Antibody variants against the potassium binding protein Kbp

A tryptophan set in a helix was the most distinctive residue of this site on Kbp, a potassium binding protein from Pseudomonadota. The site also took in other helical side chains and a loop running histidine, proline, aspartate, lysine. The binder was an antibody Fv. All structures and outcomes here were computed from modelled interfaces, not measured.

The target sequence: MGLLSFIKGVGEKVFGSSEAQAAPADQLKKEAEKHGLDVSGVDVKVDGDKVTVTGKALSQEEAEKIILAMGNTMGVSQIDNQLAVTKEAEASNFYTVKKGDTLWKIAEHEYGAAHGKDYNKIFEANKPMLSHPDKIYPGQVLRIPRSPAPKPPRPEATTGGGARRPVRGDDN

The starting Fv: VH: QVQLVQSGAEVKKPGASVKVSCKAFGYTFTGHIMHWVRQAPGQGLEWVGWIDTKDPDTRYAQKFQGRVTMTRDTSISTAYMELSRLRSDDTAVYYCARGVYIDFALYLDYWGQGTMVTVSS VL: DIQMTQSPSSVSASVGDRVTIACQASQSAGDQVNWYQQRPGKAPQLLIYKASTLQSGVPSRFSGSGSGTDFTLTINSLQPEDFATYYCQQMVDFPKTFGGGTKLEIK

A model of the two together, with the target as the first chain:
């Protein structure tokens, strides 16, 4: 995955961070844990505004989310992602939010003019760090899933069809 | 039953400030963003801004930036909108409205009764 | 800012008529357009969200359609209680702008 760049003067203020300097390693790990991400196999080293992340993540998606949860904090300008991924998958593109962006506009830009409606893929790819589709900010780095390969992996077309909870009266 | 109950009508002079309250009933207050919308007499609806009631992040329409402040008190499930340096063209009914985000849909499902703010010299 | 242009600004119709109200966004709003009804002296009420989904309790004579920049609200077989002002709203960008409104009056 390698080096990812971040806007160091923006991002979530966490304990021990400033515009000039990233938070300590344990606070960066706590930020990822706050978002429900598993950092138990992850080691973090901080050198000023630069962060190095080593160890293991269970999936490519988890690794990318861990890196973004740490990198979108105040004072981080760069993360060197050295995580080993147990279950390999296609890496996402990364996008730095610009002034005036919405997830819809980002989807049109990244996937093509007809694909604005695919903003929901971007939202889901950044949960739970994104809690609401309107809550993005300039300088934030988002995961952009590679939009549809000409032949995406076959969905489980026959397996989820009846899977829902037993009925309890709709609130009605 | 979801209900939003707003404070009473206000009459103010130009240059003053007004603070409108919106008390929420019947739902988890911190589970929804609160929007503020105004309507001048005989005119259409104008979006003022919103506040995330959980993490009190705010967004304001540019024309109100620097004059509006939205706050909330989670202990009494109440949102507030304060508008300063009032002008006569701020005369309007001010509504709070509950924001919903479900299944990739964003909408305002319940509205307060409105608070008339009259600005006159 | 995304401008929402409603047309017509007013329409006169009779009970039983079919009315179509248009809303055009200056930039794509996707499917994130909502419709509200406001009766005189009352707060707005949600009718339709996400372009075409009826809010619970809204009669089936109301329908919405559109995506991108062009949206419509259709009222089939007007009833006396439908004479009100209708507003569209986009939810994709800040500020969350409304259309100028369409006043539906009894003929």
């Amino acid at each position: 995955m390698g080096l990812l760049s971040f806007i160091k003067g923006v991002g979530e203020k966490v304990f021990g961070s400033s515009e000039a300097q990233a938070a300590p390693a344990d606070q960066l790990k706590k930020e990822a844990e706050k978002h429900g991400l598993d950092v138990s196999g992850v080691d973090v080293k901080v050198d000023g505004d630069k962060v190095t992340v080593t160890g293991k993540a269970l999936s490519q998606e988890e690794a990318e989310k861990i890196i973004l949860a740490m990198g979108n904090t105040m004072g981080v300008s760069q993360i060197d992602n050295q995580l080993a991924v147990t279950k390999e998958a296609e890496a996402s593109n990364f996008y730095t939010v610009k002034k005036g962006d919405t997830l819809w506009k980002i989807a049109e830009h990244e996937y093509g003019a007809a694909h604005g409606k695919d903003y929901n893929k971007i939202f889901e790819a950044n949960k739970p760090m994104l809690s609401h589709p309107d809550k993005i900010y300039p300088g934030q780095v988002l995961r952009i899933p590679r939009s549809p390969a000409p032949k995406p992996p076959r969905p489980e077309a026959t397996t989820g069809g009846g899977a829902r909870r037993p009925v309890r009266g709709d609130d009605n | 039953q979801v209900q939003l109950v707003q404070s009473g009508a206000e009459v103010k002079k130009p240059g003053a400030s007004v603070k409108v309250s919106c008390k929420a009933f019947g739902y988890t207050f911190t589970g929804h963003i609160m929007h503020w919308v105004r309507q001048a007499p005989g005119q259409g609806l104008e979006w003022v801004g919103w506040i995330d009631t959980k993490d009190p992040d705010t967004r304001y329409a540019q024309k109100f930036q620097g004059r509006v402040t939205m706050t909330r008190d989670t202990s009494i499930s109440t949102a507030y909108m304060e508008l300063s340096r009032l002008r006569s063209d701020d005369t309007a009914v001010y509504y709070c409205a509950r924001g919903v985000y479900i299944d990739f849909a964003l909408y305002l499902d319940y509205w307060g009764q409105g608070t008339m703010v009259t600005v006159s010299s | 800012d995304i401008q929402m242009t409603q047309s017509p600004s007013s329409v006169s119709a009779s009970v039983g008529d079919r009315v179509t109200i248009a809303c055009q966004a200056s930039q794509s709003a996707g499917d994130q357009v909502n419709w509200y009804q406001q009766r005189p002296g009352k707060a707005p009420q949600l009718l339709i969200y996400k372009a075409s989904t009826l809010q619970s309790g809204v009669p089936s004579r109301f329908s919405g359609s559109g995506s991108g920049t062009d949206f419509t609200l259709t009222i089939n077989s007007l009833q006396p209680e439908d004479f009100a002002t209708y507003y569209c709203q986009q939810m994709v960008d800040f500020p969350k702008t409304f259309g100028g409104g369409t006043k539906l009056e009894i003929k």

Numbering is sequential along each chain, with no antibody scheme. Binder residues carry VH or VL, and those without a chain label belong to Kbp.

At the start, VH I33, VH Y101 and VH L106 gathered around H132 and P133 of the loop. VL F94 lay against D134, while VH F104 and VL Q32 hydrogen-bonded to Y119. Salt bridges joined VH D52 to K135, VL K96 to D134, and VL D93 to K105, next to the tryptophan, W104.

The first step paired VL S28T with VL Q32Y and came out behind the start in the prediction. VL T28 only grazed W104 and E108, as the serine had. VL Y32 kept the hydrogen bond to Y119 and laid its ring against W104 and Y119. That added contact did not explain the loss, and neither change was kept.

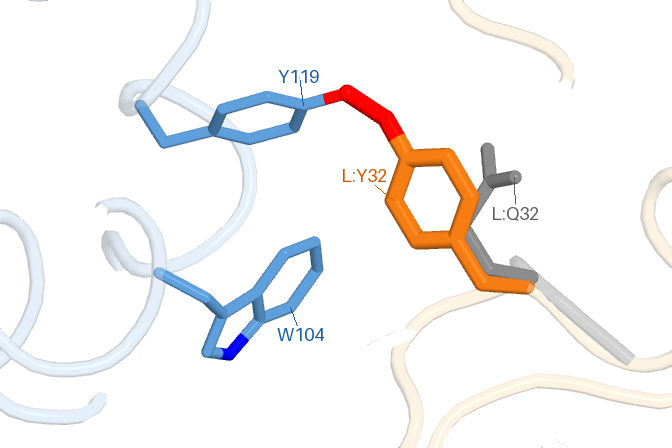
VL Q32Y beside Kbp W104 and Y119, with the old binder laid onto the new pose, the old side chain gray, the new one orange and target residues blue. Each close-up shows one of several predicted models, with close polar atoms joined by dashes; only those that persist from model to model count as bonds in the text.

VH Y101L with VL V92I left predicted binding about the same. The leucine covered F123, H132 and P133 much as the tyrosine had. VL V92 had only brushed T102, whereas the isoleucine leaned on W104, and VH W50 gained contact with H132 and D134. The start remained the running best.

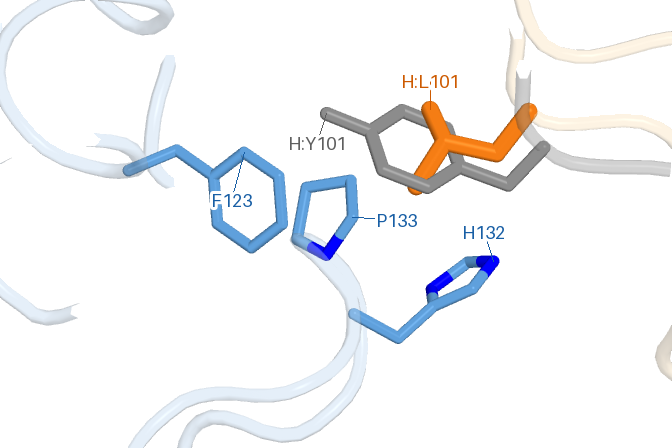
VH Y101L with Kbp F123, H132 and P133.

Combining VL S28N and VL F94Y gave a predicted loss, and both were dropped. VL N28 stayed at the fringe, near W104, E108 and now A113. In a shifted pose, VL Y94 kept the ring contact with D134, hydrogen-bonded to its backbone and reached T102. This step alone could not assign the loss to either change.

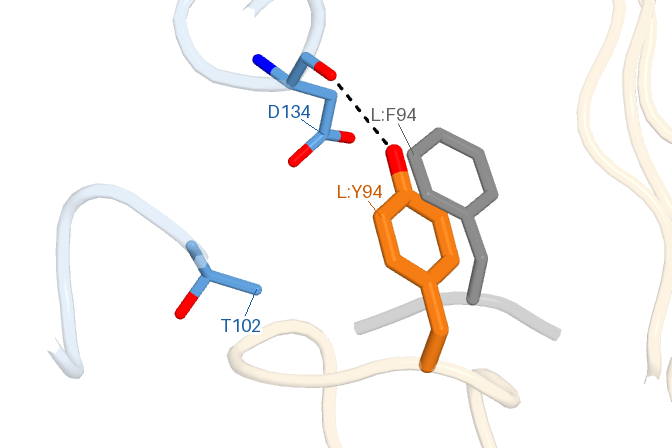
VL F94Y with Kbp T102 and D134.

VH D55E and VL G30M together ranked level with the start. Both original residues had made only glancing contact. VH E55 formed a salt bridge with K135 but also approached the like-charged E12, while VL M30 spread across W104, G116 and K117. The pose moved, bringing VH L106 onto W104. Repulsion may have offset the new contacts, and the pair was set aside.

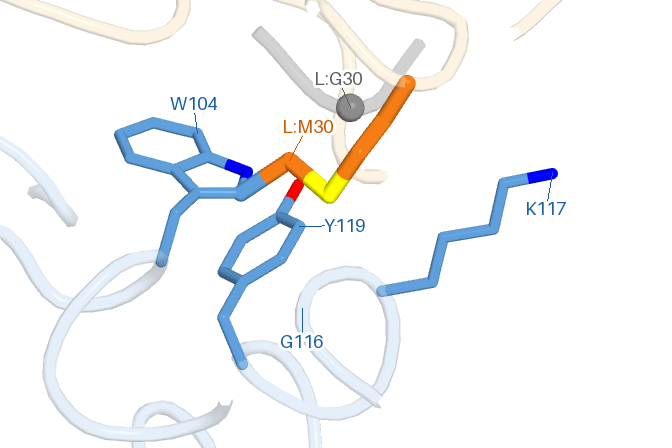
VL G30M with Kbp W104, G116, K117 and Y119.

VH I33L was predicted to strengthen binding and became the running best. Leucine rested against H132 just as isoleucine had, and VH W50 now met D134. The two side chains differ only in where they branch, so the gain plausibly came from a better fit of shape against the loop.

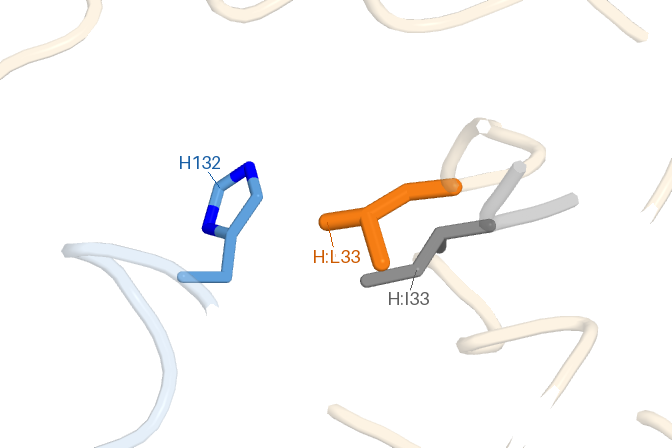
VH I33L with Kbp H132.

With VH D52Q and VL D93I, predicted binding was far weaker, and neither went forward. The aspartates had formed salt bridges with K135 and K105 respectively, and both replacements were uncharged. The variant could not be placed reliably on Kbp, so its contacts were unknown. Losing the charge pairs was the likely cause, though their shares could not be separated.

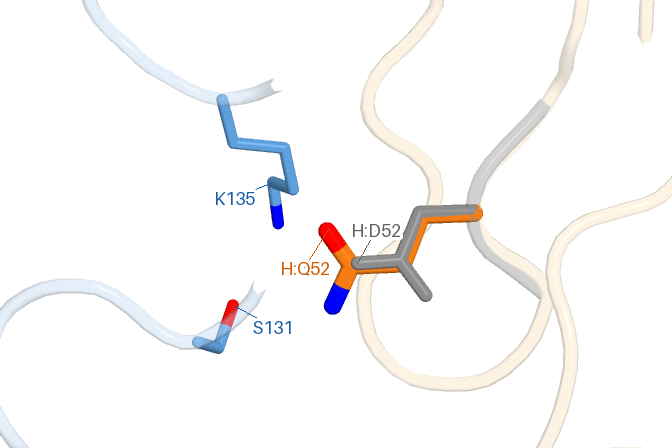
VH D52Q with Kbp S131 and K135, the variant laid onto the earlier design's pose.

VH P56G with VH F104G came out ahead in the prediction, and both were carried forward. VH position 56 had no lasting contact with Kbp before or after. VH G104 gave up the ring's contacts with N120 and E124 but kept the backbone hydrogen bond to Y119. As the pose shifted, VH D55 formed a salt bridge with K135 and VH Y101 settled against Y119. The glycines may have let the loops seat better, but neither was tested alone.

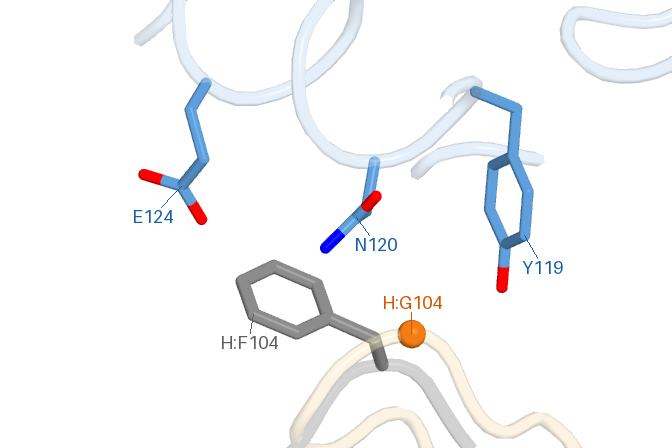
VH F104G with Kbp Y119, N120 and E124.

VL Q32T made no appreciable difference to the prediction and was not retained. In the running best the glutamine now lay against W104, and the smaller threonine did the same. VH L106 picked up contact with P133, to no evident benefit.

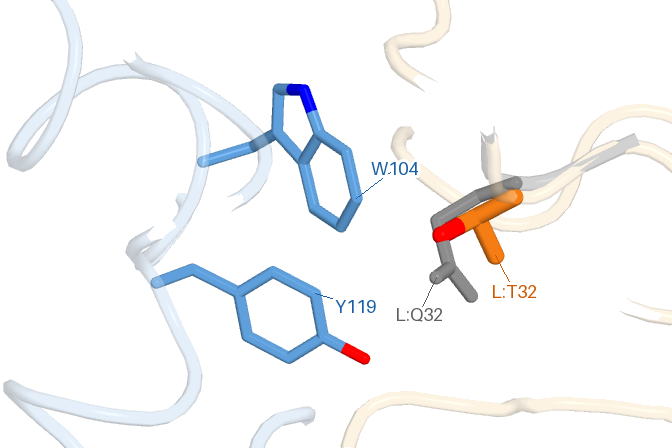
VL Q32T with Kbp W104 and Y119, the old binder laid onto the new pose.

VL Q32N ranked about even with the running best. The shorter amide exchanged contact with W104 for a hydrogen bond to Y119. A modest polar residue here could apparently serve either aromatic neighbour equally well, and the glutamine stayed.

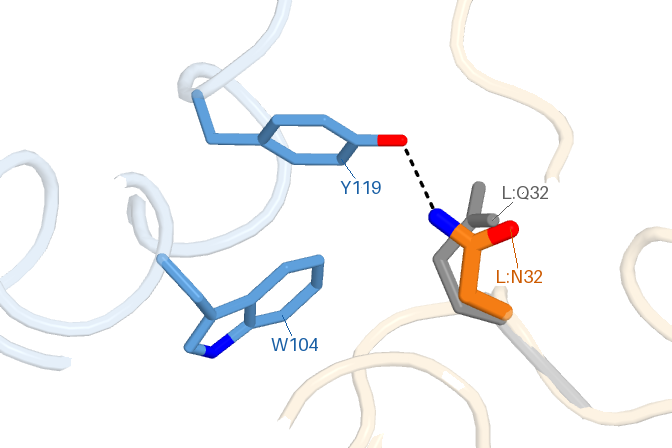
VL Q32N with Kbp W104 and Y119, the old binder laid onto the new pose.

The next step, VH Y101Q, was neutral in the prediction. The tyrosine had covered Y119, F123 and P133, whereas glutamine lay along H132 and P133. Together with the earlier leucine, this suggested that the position did not need an aromatic ring. The running best kept its tyrosine.

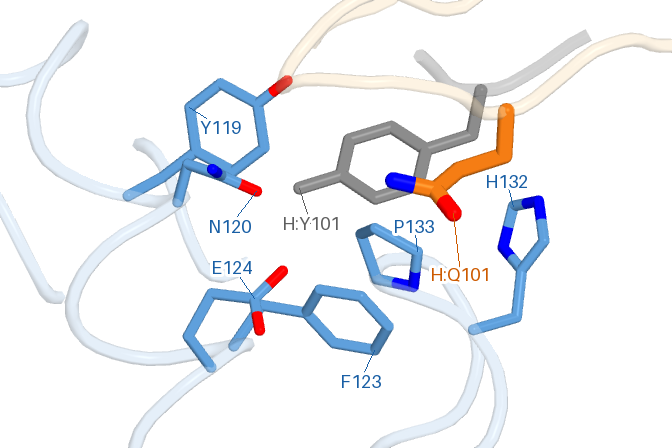
VH Y101Q with Kbp Y119, N120, F123, E124, H132 and P133.

On its own, VL F94Y was predicted to weaken binding and was discarded. Phenylalanine had touched both T102 and D134. Tyrosine stayed on D134 and again hydrogen-bonded to its backbone, but left T102. Since the earlier tyrosine variant had touched T102 and also ranked lower, that contact could not explain both results. Perhaps burying the hydroxyl cost more than its hydrogen bond returned.

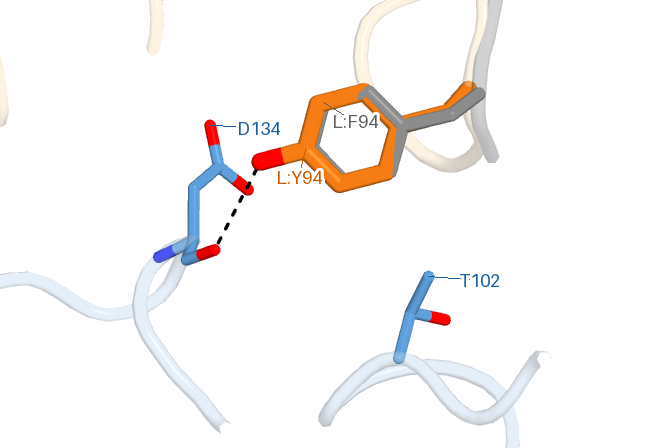
VL F94Y beside Kbp T102 and D134.

VH D52N produced a large predicted loss, so the aspartate stayed. It had pressed against K135 in a salt bridge, whereas asparagine merely skimmed S131 and K135. Because the two side chains are nearly the same size and shape, this single change pointed strongly to the negative charge as what mattered.

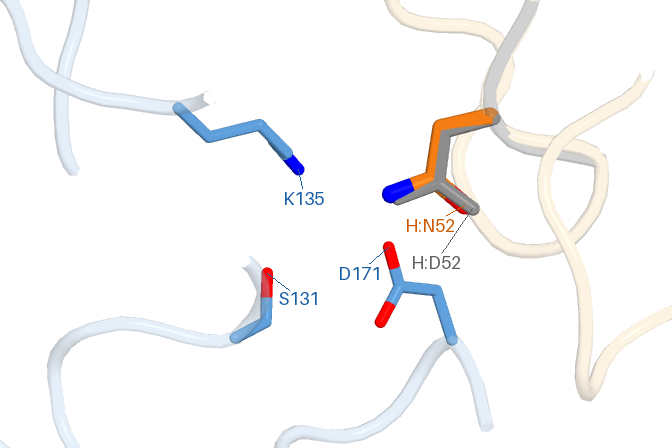
VH D52N with Kbp S131, K135 and D171, the old binder laid onto the new pose.

VH G99D and VL A29I brought a predicted gain and entered the running best. The glycine had made no consistent contact, but VH D99 lay against H132 and hydrogen-bonded to it, a natural pairing of carboxylate and imidazole. VH L106 also closed on H132, while VL V92 lost a backbone hydrogen bond to T102. VL I29, like the alanine, only grazed W104. The visible gains centred on the histidine, although neither change was isolated.

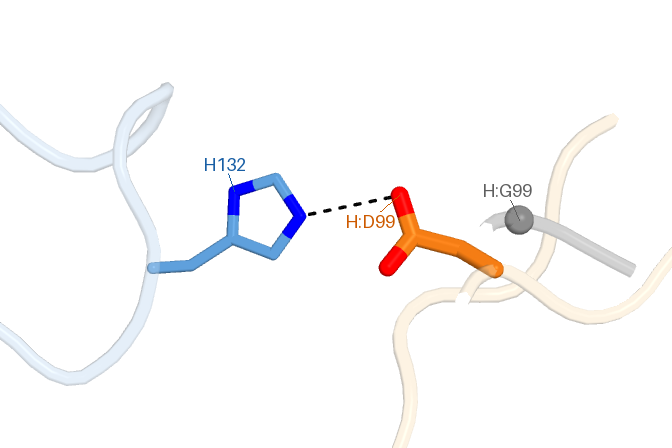
VH G99D with Kbp H132.

VH D52L with VL F94I ranked far lower and was dropped. Leucine still touched K135 but could not pair with its charge. Isoleucine scarcely reached D134, where the phenylalanine had spanned T102 and D134. A new hydrogen bond from VH R59 to the backbone of I136 did not compensate. The result fitted the other losses of charge at VH position 52, though the missing ring may have contributed.

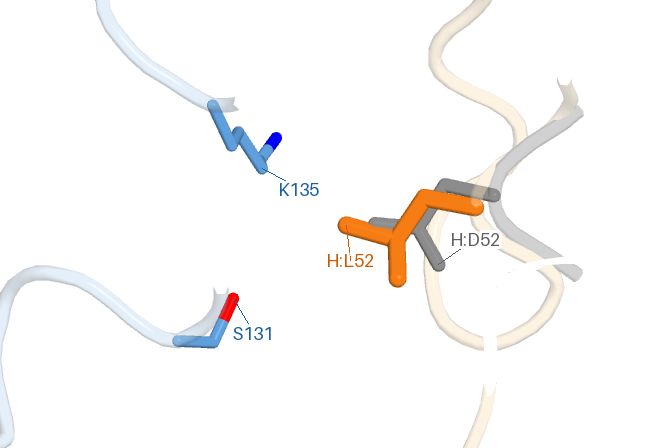
VH D52L with Kbp S131 and K135.

Predicted binding held steady with VH L106R and VL V92F. The leucine had touched H132; arginine stretched along Y119, H132 and P133, with a hydrogen bond to Y119 and a salt bridge to D134. VL F92 added K105 to the valine's contact with W104. In the altered pose VL Q32 leaned on Y119 and VL D93 on T102, but VH W50 lost its hydrogen bond to D134 and VL F94 left T102. These exchanges may have cancelled out, and the pair was not kept.

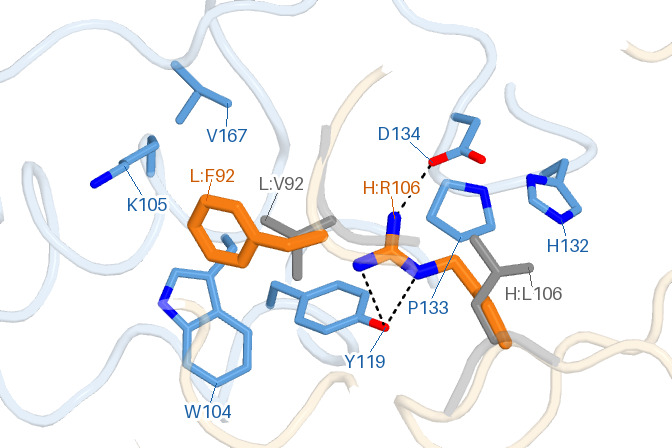
VH L106R and VL V92F with Kbp W104, K105, Y119, H132, P133 and D134, the old binder laid onto the new pose.

VL V92T came out level in the prediction, leaving valine in place. Threonine has much the same branched shape and sat against W104 as valine had, so this contact seemed to tolerate a hydroxyl.

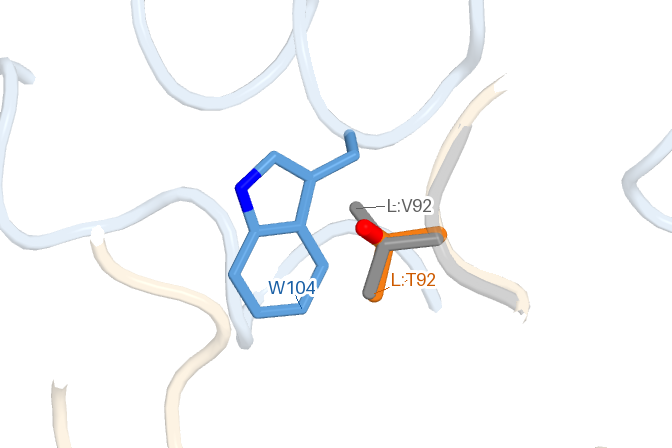
VL V92T with Kbp W104, the old binder laid onto the new pose.

VH A105W with VL K96T ranked lower, and the running best stood. For all its bulk, VH W105 only brushed Y119, as the alanine had. VL T96 lost the lysine's salt bridge to D134 and made no lasting contact. The pose shifted: VH R59 paired with D134 and VL D93 hydrogen-bonded to T102, while VH D99 no longer nestled against H132, nor VL F94 against T102. Removing the lysine was a plausible cause, but the tryptophan could not be excluded.

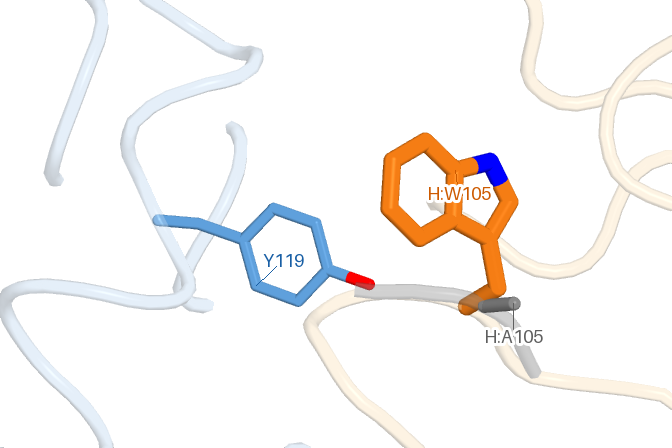
VH A105W with Kbp Y119, the old binder laid onto the new pose.

The best design overall carried VH I33L, VH P56G, VH G99D, VH F104G and VL A29I. Its predicted binding was far stronger than that of the start, and its interface was modelled with confidence.

Its sequence: VH: QVQLVQSGAEVKKPGASVKVSCKAFGYTFTGHLMHWVRQAPGQGLEWVGWIDTKDGDTRYAQKFQGRVTMTRDTSISTAYMELSRLRSDDTAVYYCARDVYIDGALYLDYWGQGTMVTVSS VL: DIQMTQSPSSVSASVGDRVTIACQASQSIGDQVNWYQQRPGKAPQLLIYKASTLQSGVPSRFSGSGSGTDFTLTINSLQPEDFATYYCQQMVDFPKTFGGGTKLEIK

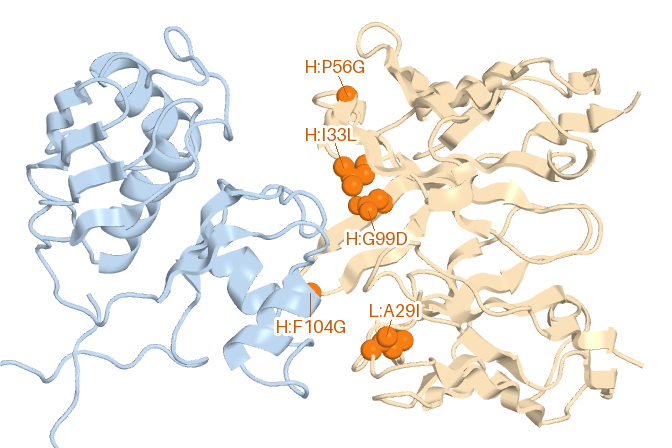
The whole final complex, with Kbp pale blue, the binder pale orange and the side chains that differ from the start as orange spheres.

Above all, the predictions favored a binder that complemented the Kbp loop from H132 to K135. The clearest preference was for a negative charge at VH position 52, facing K135, since every variant without it fell far behind. VH D55 and VH D57 paired with the same lysine in the best design. Around D134, the favored arrangement had VH W50, a positive charge at VL position 96 and phenylalanine at VL position 94. At H132, it had leucine at VH position 33 and a hydrogen-bonding aspartate at VH position 99. The support for VL K96 and VH D99, and for VL D93 opposite K105, came only from paired changes.

On the helical side, the predictions were more permissive. Glycine at VH position 104 sufficed for the backbone hydrogen bond to Y119. VH position 101 accepted tyrosine, leucine or glutamine, VL position 92 took hydrophobic residues or threonine against W104, and VL position 32 took modest polar side chains. The predictions argued against neutralizing the charges that face D134 and K135, against tyrosine at VL position 94, and against counting on extra bulk around W104 and Y119 to improve a design simply by touching more of the target.